# Side-chain swaps in a minibinder against a DUF6378 domain-containing protein

The target is a DUF6378 domain-containing protein.

Target sequence: MDKTEILRTANEYICNDRASTHGEAENNFTNISRLWSAYLNHPVTPQDVAILMVLLKVVRFKGNPSHVDNAIDMCGYSALAGEIGQSSETRMGVGK

Starting minibinder sequence: VNHRRYSEMEFWMAAAEIVNENPELSERQYSRIFKAVLSAYAEYGGSARGVRELRRRAREIARQ

Backbone model:
């Protein structure tokens, strides 16, 4: 699988369900951040969820360098983290 | 025949669906659902059975 297929597959995964990708992705990350915040007893933002999943995939990829799903997932989470961080309505300097 | 592998995030997304269905969860219910994701993924890996079991456990927690 080459770099173009990796990127195309990542796009497919993050857009897999159109309802999930048209605003529900950020809502789902918000709900996940609530789960993580409650368990950790510490505020976790939706962007933190995406970045922490990237870090998980870094570790997994180091352990399995030929396992391309780790690369696909890192691309997908990075794109989601970037999208969340670029929301113009929330770029008021609030710490995330 | 091997079934489609489900990623860790797909397990979290399944849990997020349960959270969305139950808007009045307590902090303890959130924490327990978090643990249910980890345990289901550890026990079943990225299998369809794991996702189904996660949903079942999360819904049970939401009723408590």
């Amino acid at each position: 699988m080459d770099k173009t297929e990796i990127l195309r597959t990542a796009n497919e995964y993050i857009c897999n369900d159109r309802a999930s990708t048209h605003g529900e992705a950020e809502n789902n990350f918000t709900n996940i951040s609530r789960l993580w915040s409650a368990y950790l007893n510490h505020p976790v933002t939706p962007q933190d969820v995406a970045i922490l999943m990237v870090l998980l995939k870094v570790v997994r990829f180091k352990g399995n360098p030929s396992h391309v799903d780790n690369a696909i997932d890192m691309c997908g989470y990075s794109a989601l983290a970037g999208e969340i961080g670029q929301s113009s309505e929330t770029r008021m300097g609030v710490g995330k | 025949v091997n079934h489609r592998r489900y990623s860790e995030m797909e397990f979290w997304m399944a849990a997020a669906e349960i959270v969305n269905e139950n808007p009045e969860l307590s902090e303890r219910q959130y924490s327990r659902i978090f643990k249910a994701v980890l345990s289901a993924y550890a026990e079943y890996g990225g299998s369809a059975r794991g996702v189904r079991e996660l949903r079942r456990r999360a819904r049970e927690i939401a009723r408590q």

All structures and effects on binding described here are computational predictions, not measurements.

## Ile33Tyr

The first candidate places tyrosine at binder position 33, in helix 2, where isoleucine rests against the target's Leu35. The swap is predicted to weaken binding, so the starting design remains the baseline. No reliable binding arrangement emerges, perhaps because a long, rigid ring fits poorly where a compact branched chain sat.

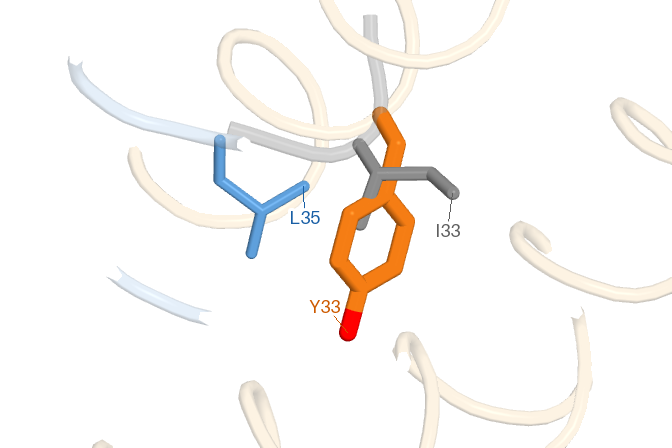
Ile33Tyr overlaid on the baseline's pose near target Leu35, with the old side chain gray, the new one orange and target residues blue. Each close-up shows one of several predicted models, with close polar atoms joined by dashes; the text goes by what most predictions agree on, which may be fewer bonds.

## Phe34Ala

Binder Phe34, in helix 2, touches target Leu35, Trp36 and Tyr39. Trimming it to alanine is predicted to be beneficial, and this candidate becomes the baseline.

Ala34 still meets Leu35 and Tyr39 but no longer reaches Trp36. Binder Ser31 takes over from Tyr30 in contacting target Ala38, and binder Leu38 now meets target Tyr39. Removing the ring probably lets helix 2 settle more comfortably against the target.

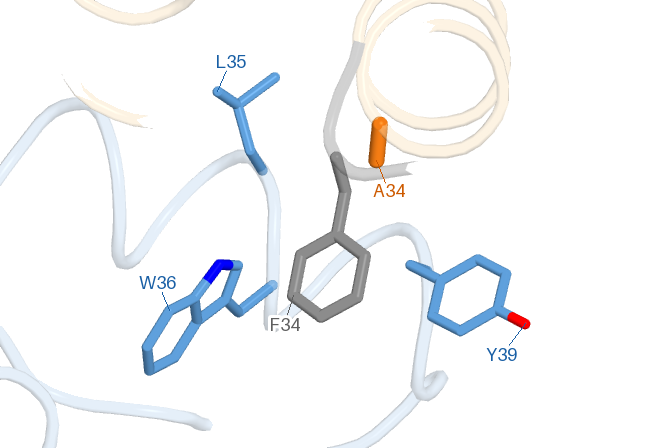
Phe34Ala with target Leu35, Trp36 and Tyr39.

## Trp12Phe

In helix 1, binder Trp12 lies against target Ile32, Leu35 and Trp36. With phenylalanine here, binding is predicted to weaken sharply, and the baseline stands. The binder's placement becomes uncertain. Aromatic character alone seems insufficient: this hydrophobic patch may need the breadth of tryptophan's double ring.

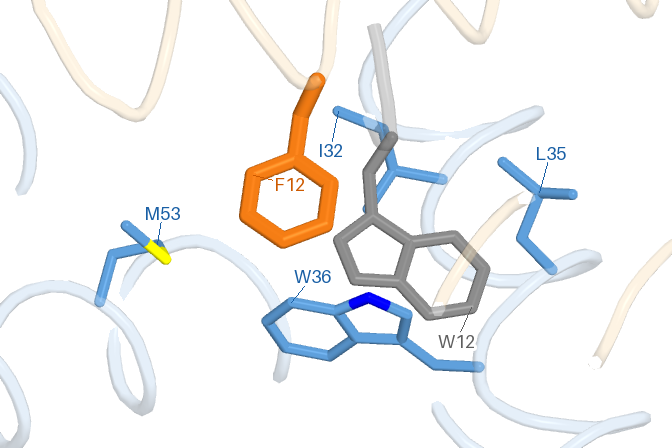
Trp12Phe with target Ile32, Leu35, Trp36 and Met53.

## Ile33Phe

Phenylalanine now replaces binder Ile33, the neighbor of target Leu35. This is predicted to be strongly deleterious, so isoleucine stays. Again there is no dependable docked structure. Since phenylalanine lacks tyrosine's hydroxyl, the ring itself is the likely problem in both cases.

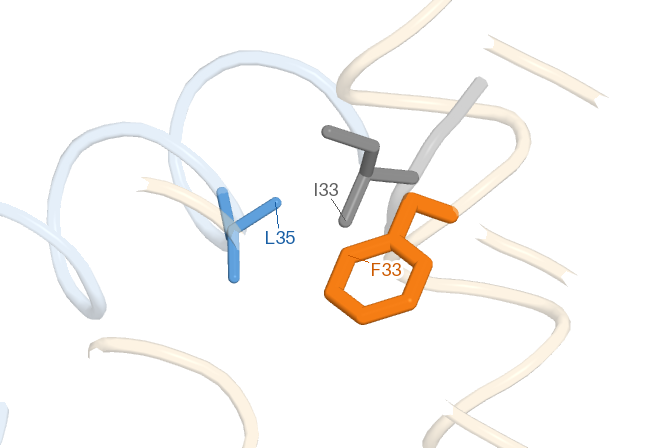
Ile33Phe beside target Leu35.

## Glu8Gln and Ala16Arg

Both swaps fall in helix 1. Binder Glu8 forms a salt bridge with target Arg60, while the backbone of binder Ala16 hydrogen-bonds to target Asn31. Together they are predicted to weaken binding greatly, and neither is kept.

The complex has no trustworthy pose. Glutamine gives up the negative charge and arginine adds bulk at a close approach, but their effects cannot be separated here.

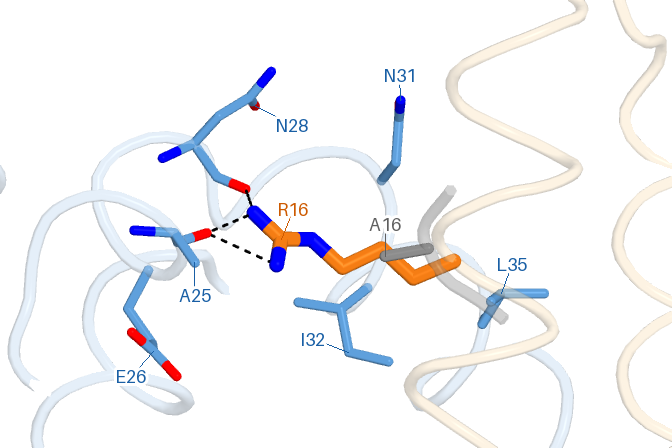
Ala16Arg among target Ala25, Glu26, Asn28, Asn31, Ile32 and Leu35.

## Asn20Leu

Binder Asn20, in helix 1, hydrogen-bonds to target Asn27. Substituting leucine is predicted to be highly deleterious, leaving the baseline unchanged. The binder cannot be placed with confidence. Leucine is similar in size, but its side chain cannot hydrogen-bond, which probably matters beside the target's polar asparagines.

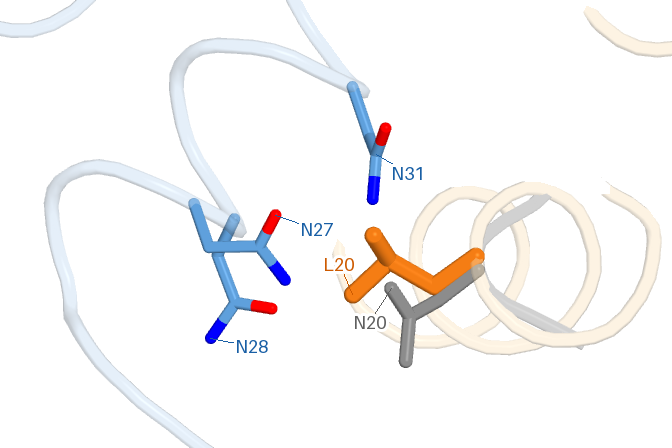
Asn20Leu overlaid on the baseline's pose, with target Asn27, Asn28 and Asn31.

## Glu17Arg and Ala34Glu

Binder Glu17, in helix 1, has no consistent target partner, whereas binder Ala34 touches target Leu35 and Tyr39. The candidate carrying both swaps is predicted to bind far more weakly and is set aside.

No convincing pose is found. Pressing a larger, charged glutamate against a hydrophobic surface is a plausible cause, although the charge reversal at position 17 may contribute.

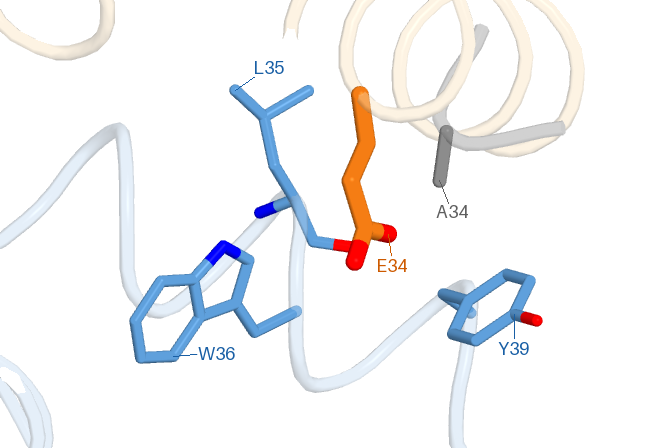
Ala34Glu with target Leu35, Trp36 and Tyr39.

## Asn20Gln

This swap lengthens binder Asn20, the hydrogen-bond partner of target Asn27, by one methylene group. It is predicted to strengthen binding, and Gln20 joins Ala34 in the baseline.

The hydrogen bond moves to target Asn31. Unlike leucine, glutamine retains the amide, and its extra reach may allow better bonding geometry.

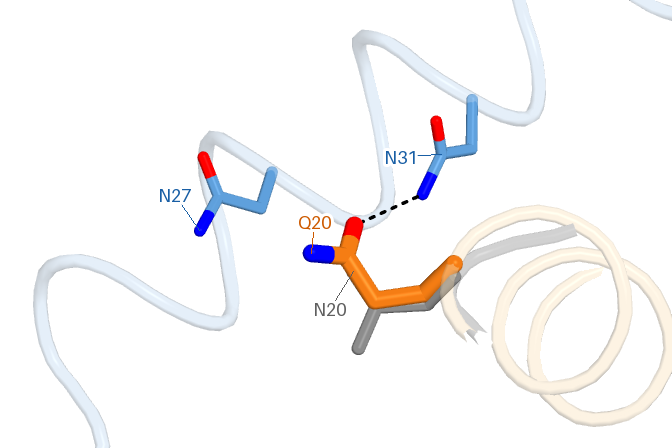
Asn20Gln with target Asn27 and Asn31.

## Trp12Met and Ala16Pro

Binder Trp12 covers target Ile32, Leu35 and Trp36, while binder Ala16 touches target Asn28 and makes its backbone bond to Asn31. Replacing both is predicted to be severely deleterious, and the baseline holds.

The docking becomes unreliable, and either swap could be responsible. Methionine lacks tryptophan's broad face, and proline, having no backbone NH, tends to disrupt a helix.

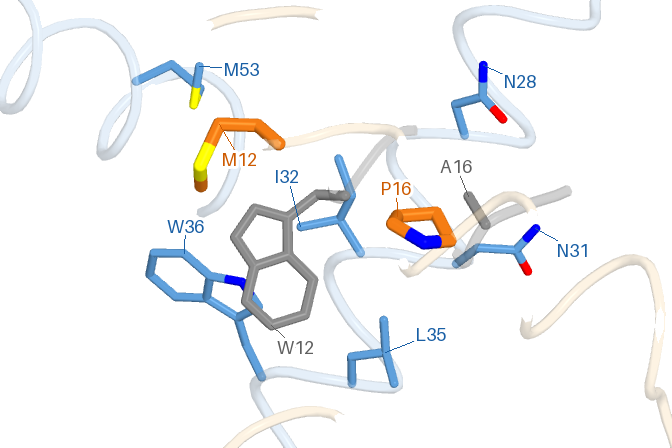
Trp12Met and Ala16Pro with target Asn28, Asn31, Ile32, Leu35, Trp36 and Met53.

## His3Asn

Binder His3 sits in a loop near the N-terminus, without lasting contact with the target. Changing it to asparagine is predicted to be neutral and is not carried forward. Asn3 finds no steady partner either, which likely explains the indifference.

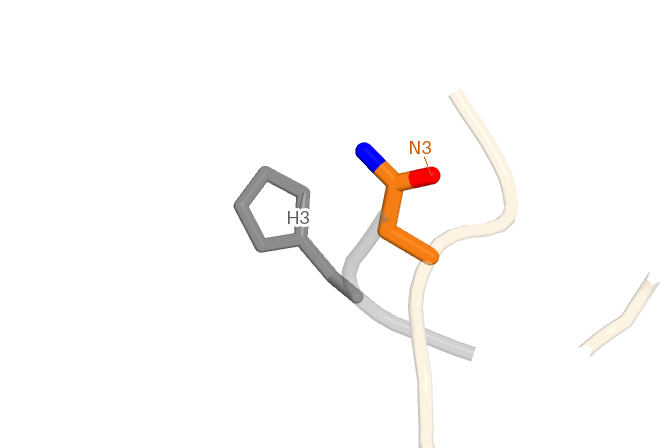
His3Asn, with no target residue close enough to be drawn.

## Glu8Trp and Ser31Ala

Binder Glu8 pairs with target Arg60, and binder Ser31, in helix 2, touches target Ala38. The combination is predicted to be beneficial, so both swaps enter the baseline.

The salt bridge is gone, and Trp8 instead lies against target Trp36 and Met53. Ala31 keeps the contact with Ala38. Burying hydrophobic surface may outweigh the lost charge pair, while alanine suits both a helix and a nonpolar neighbor. Neither swap is tested alone, so the credit belongs to the pair.

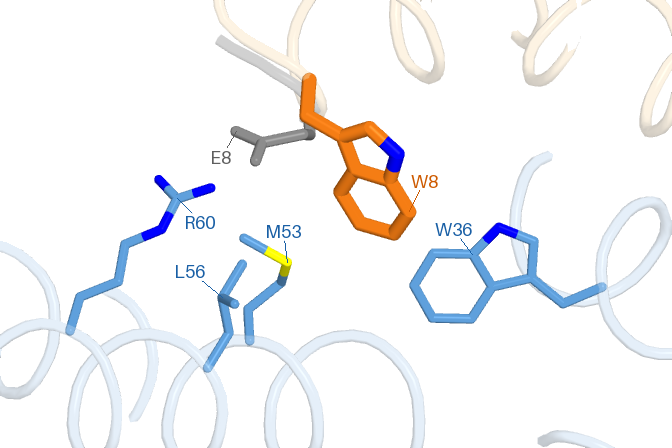
Glu8Trp with target Trp36, Met53, Leu56 and Arg60.

## Ala16Met

Here the only change is at binder Ala16, whose backbone bonds to target Asn31. Methionine is predicted to weaken binding drastically and is discarded. No well-defined complex results. Where the backbone comes this close to the target, even a flexible side chain may find too little room, which could also explain the earlier arginine candidate.

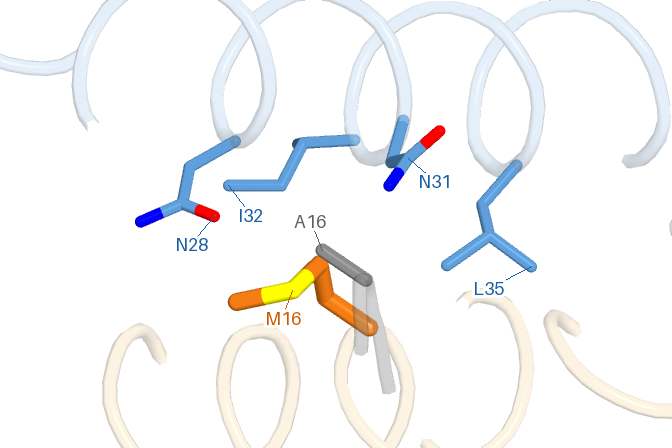
Ala16Met with target Asn28, Asn31, Ile32 and Leu35.

## Tyr30Leu and Val51Met

Binder Tyr30, in helix 2, leans on target Arg34 and Leu35, while binder Val51, in helix 3, has no regular target contact. The pair is predicted to leave binding about the same, and the baseline is retained.

Leu30 touches the same target residues, and Met51 gains no steady partner. A sizeable nonpolar side chain appears to be enough at position 30, without a ring or hydroxyl.

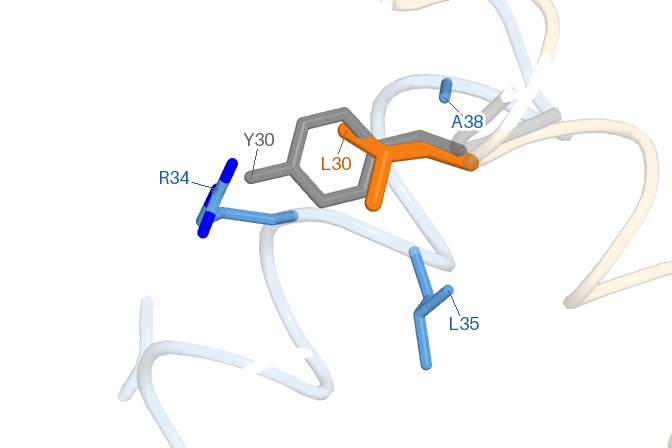
Tyr30Leu with target Arg34, Leu35 and Ala38.

## Val51Met

This candidate changes only binder Val51, which lies outside the interface. The predicted effect is neutral, and valine stays. Met51 again makes no persistent target contact. This suggests that Tyr30Leu is itself about neutral, with no opposing effects cancelling in the previous pair.

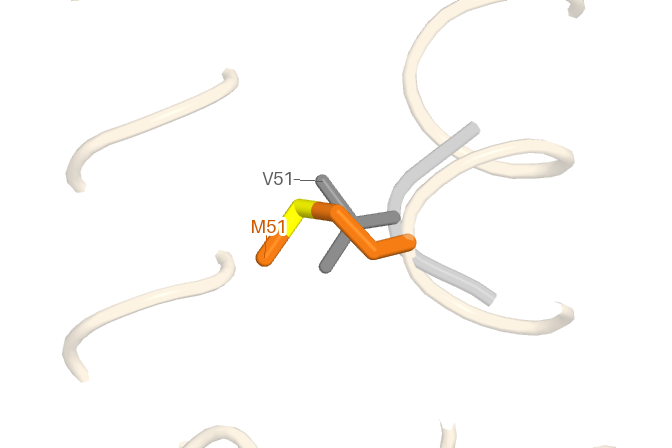
Val51Met, with no target residue near enough to show.

## Glu27Tyr

Binder Glu27, in helix 2, just grazes target Ala38. Tyrosine is predicted to make little difference to binding and is not adopted.

Tyr27 does sit against Ala38, and it hydrogen-bonds to target Asn41. The contacts do not explain why this brings no gain, a reminder that added interactions need not improve a design.

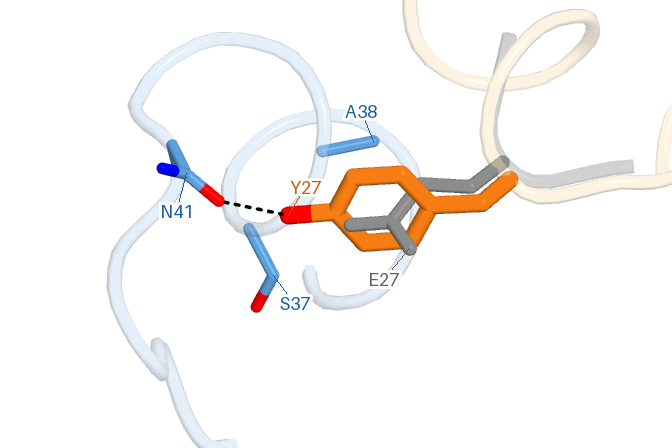
Glu27Tyr with target Ser37, Ala38 and Asn41.

## Tyr30Ala and Ile33Met

Binder Tyr30 and Ile33 both touch target Leu35, and Tyr30 also meets target Arg34. Swapping both is predicted to be strongly deleterious, so the baseline keeps them as they are.

The binder shifts on the target. Met33 still reaches Leu35, but Ala30 only brushes Arg34, Leu35 and Ala38. Given that leucine is tolerated at position 30, lost bulk there is a likely cause, though Met33 may share the blame.

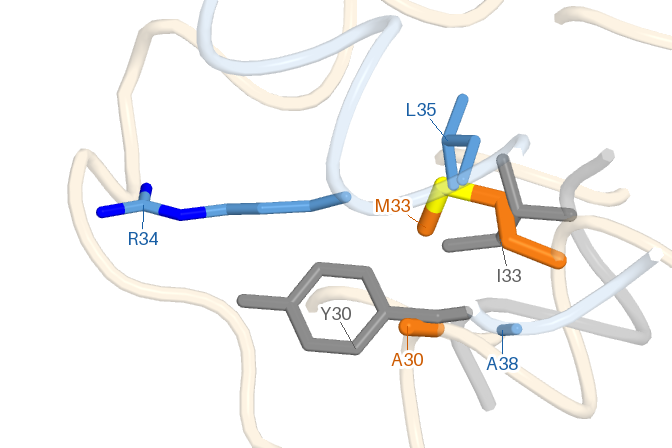
Tyr30Ala and Ile33Met with target Arg34, Leu35 and Ala38.

## Leu38Tyr

Binder Leu38 rests against target Tyr39. Enlarging it to tyrosine is predicted to weaken binding substantially, and leucine is kept.

Tyr38 still touches Tyr39, but losses appear in helix 1: binder Trp8 parts from target Trp36 and Met53, and binder Met13 from target Phe29. The larger ring may tilt the binder enough to loosen distant packing.

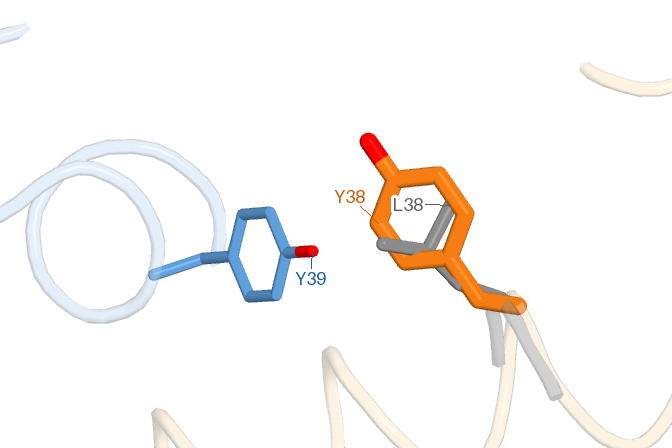
Leu38Tyr beside target Tyr39.

## Ala34Ile and Lys35Phe

These neighbors in binder helix 2 both contact target Tyr39, and Ala34 also touches target Leu35. A large loss of binding is predicted for the double swap, which is dropped.

The binder has no clear placement. Branched isoleucine may restore the crowding that alanine seemed to relieve, but the new ring at position 35 could also interfere.

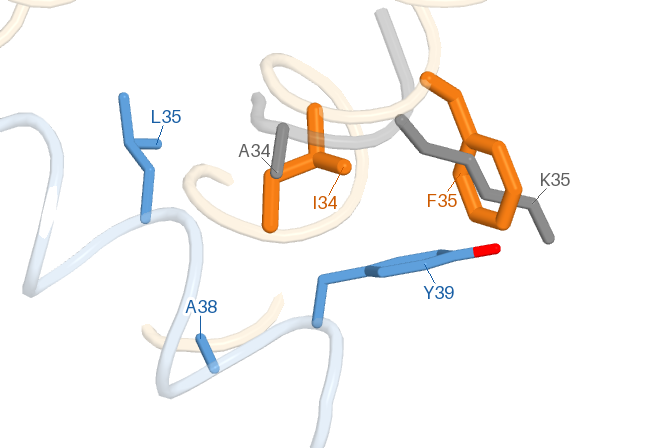
Ala34Ile and Lys35Phe with target Leu35, Ala38 and Tyr39.

## Ala16Asn and Ala31Thr

Binder Ala16 bonds through its backbone to target Asn31, and binder Ala31 sits against target Ala38. Enlarging both is predicted to be highly deleterious, and the baseline stays.

Asn16 nestles against target Asn28 and hydrogen-bonds to it and to Asn31, while Thr31 scarcely reaches Ala38. Binder Gln20 switches its bond from target Asn31 to Asn28, and binder Tyr30 gains one to target Arg34. However, binder Trp12 loses target Ile32, and binder Met13 loses target Phe29. The new polar bonds apparently cannot repay the lost hydrophobic packing, though either swap could drive the rearrangement.

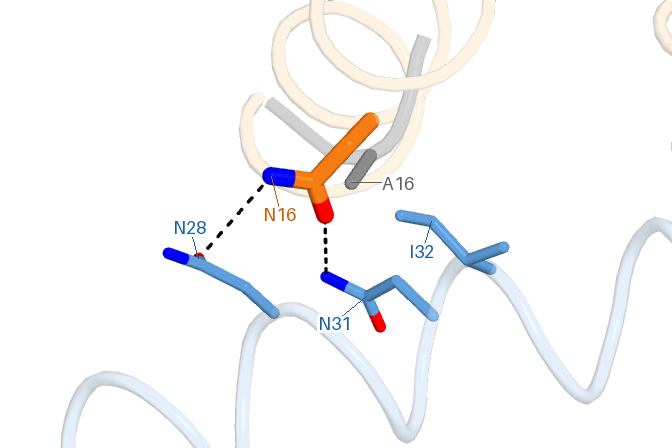
Ala16Asn with target Asn28, Asn31 and Ile32.

## The resulting design

The best design carries Glu8Trp, Asn20Gln, Ser31Ala and Phe34Ala. It is predicted to bind far more strongly than the starting minibinder, and its interface is modelled with confidence.

Final sequence: VNHRRYSWMEFWMAAAEIVQENPELSERQYARIAKAVLSAYAEYGGSARGVRELRRRAREIARQ

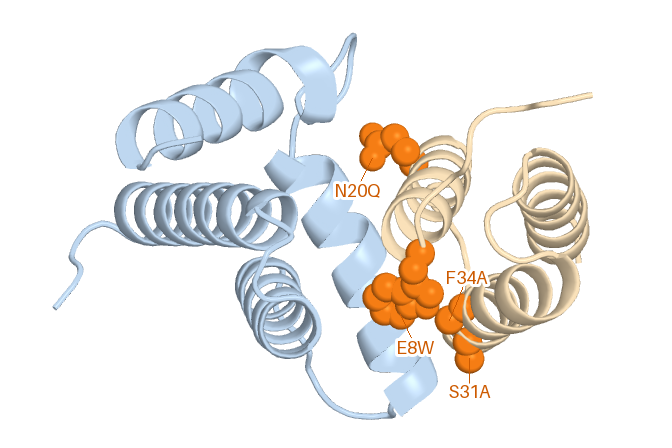
The whole final complex, with the target pale blue, the binder pale orange and side chains that differ from the start as orange spheres.

## What this target wants from a binder

The predictions favor broad hydrophobic coverage from helix 1. Binder Trp12 spans target Ile32, Leu35 and Trp36, and even phenylalanine is a poor substitute. Binder Trp8, introduced together with Ala31, covers target Trp36 and Met53, and the salt bridge it replaces appears dispensable. Binder Met9, Met13 and Val19, never varied, extend the packing over target Phe29, Met53, Ile32 and Leu35.

Near target Asn31, the favored binder residues are a small alanine at position 16 and a polar glutamine at position 20. Every candidate replacing Ala16 is predicted to bind far more weakly, although only methionine is tested alone.

Along binder helix 2, the predictions favor carefully matched sizes: tyrosine or leucine at position 30 against target Arg34 and Leu35, isoleucine at 33 against Leu35, and alanine at 31 and 34 facing target Ala38 and Tyr39. Binder Lys35 and Leu38 complete the contact with Tyr39.

The computed results argue against aromatic rings at binder positions 33, 34 and 38, extra bulk at 16, leucine in place of the amide at 20, and gaining hydrogen bonds at the expense of hydrophobic packing. The swaps tried at binder positions 3, 27 and 51 offer no predicted benefit.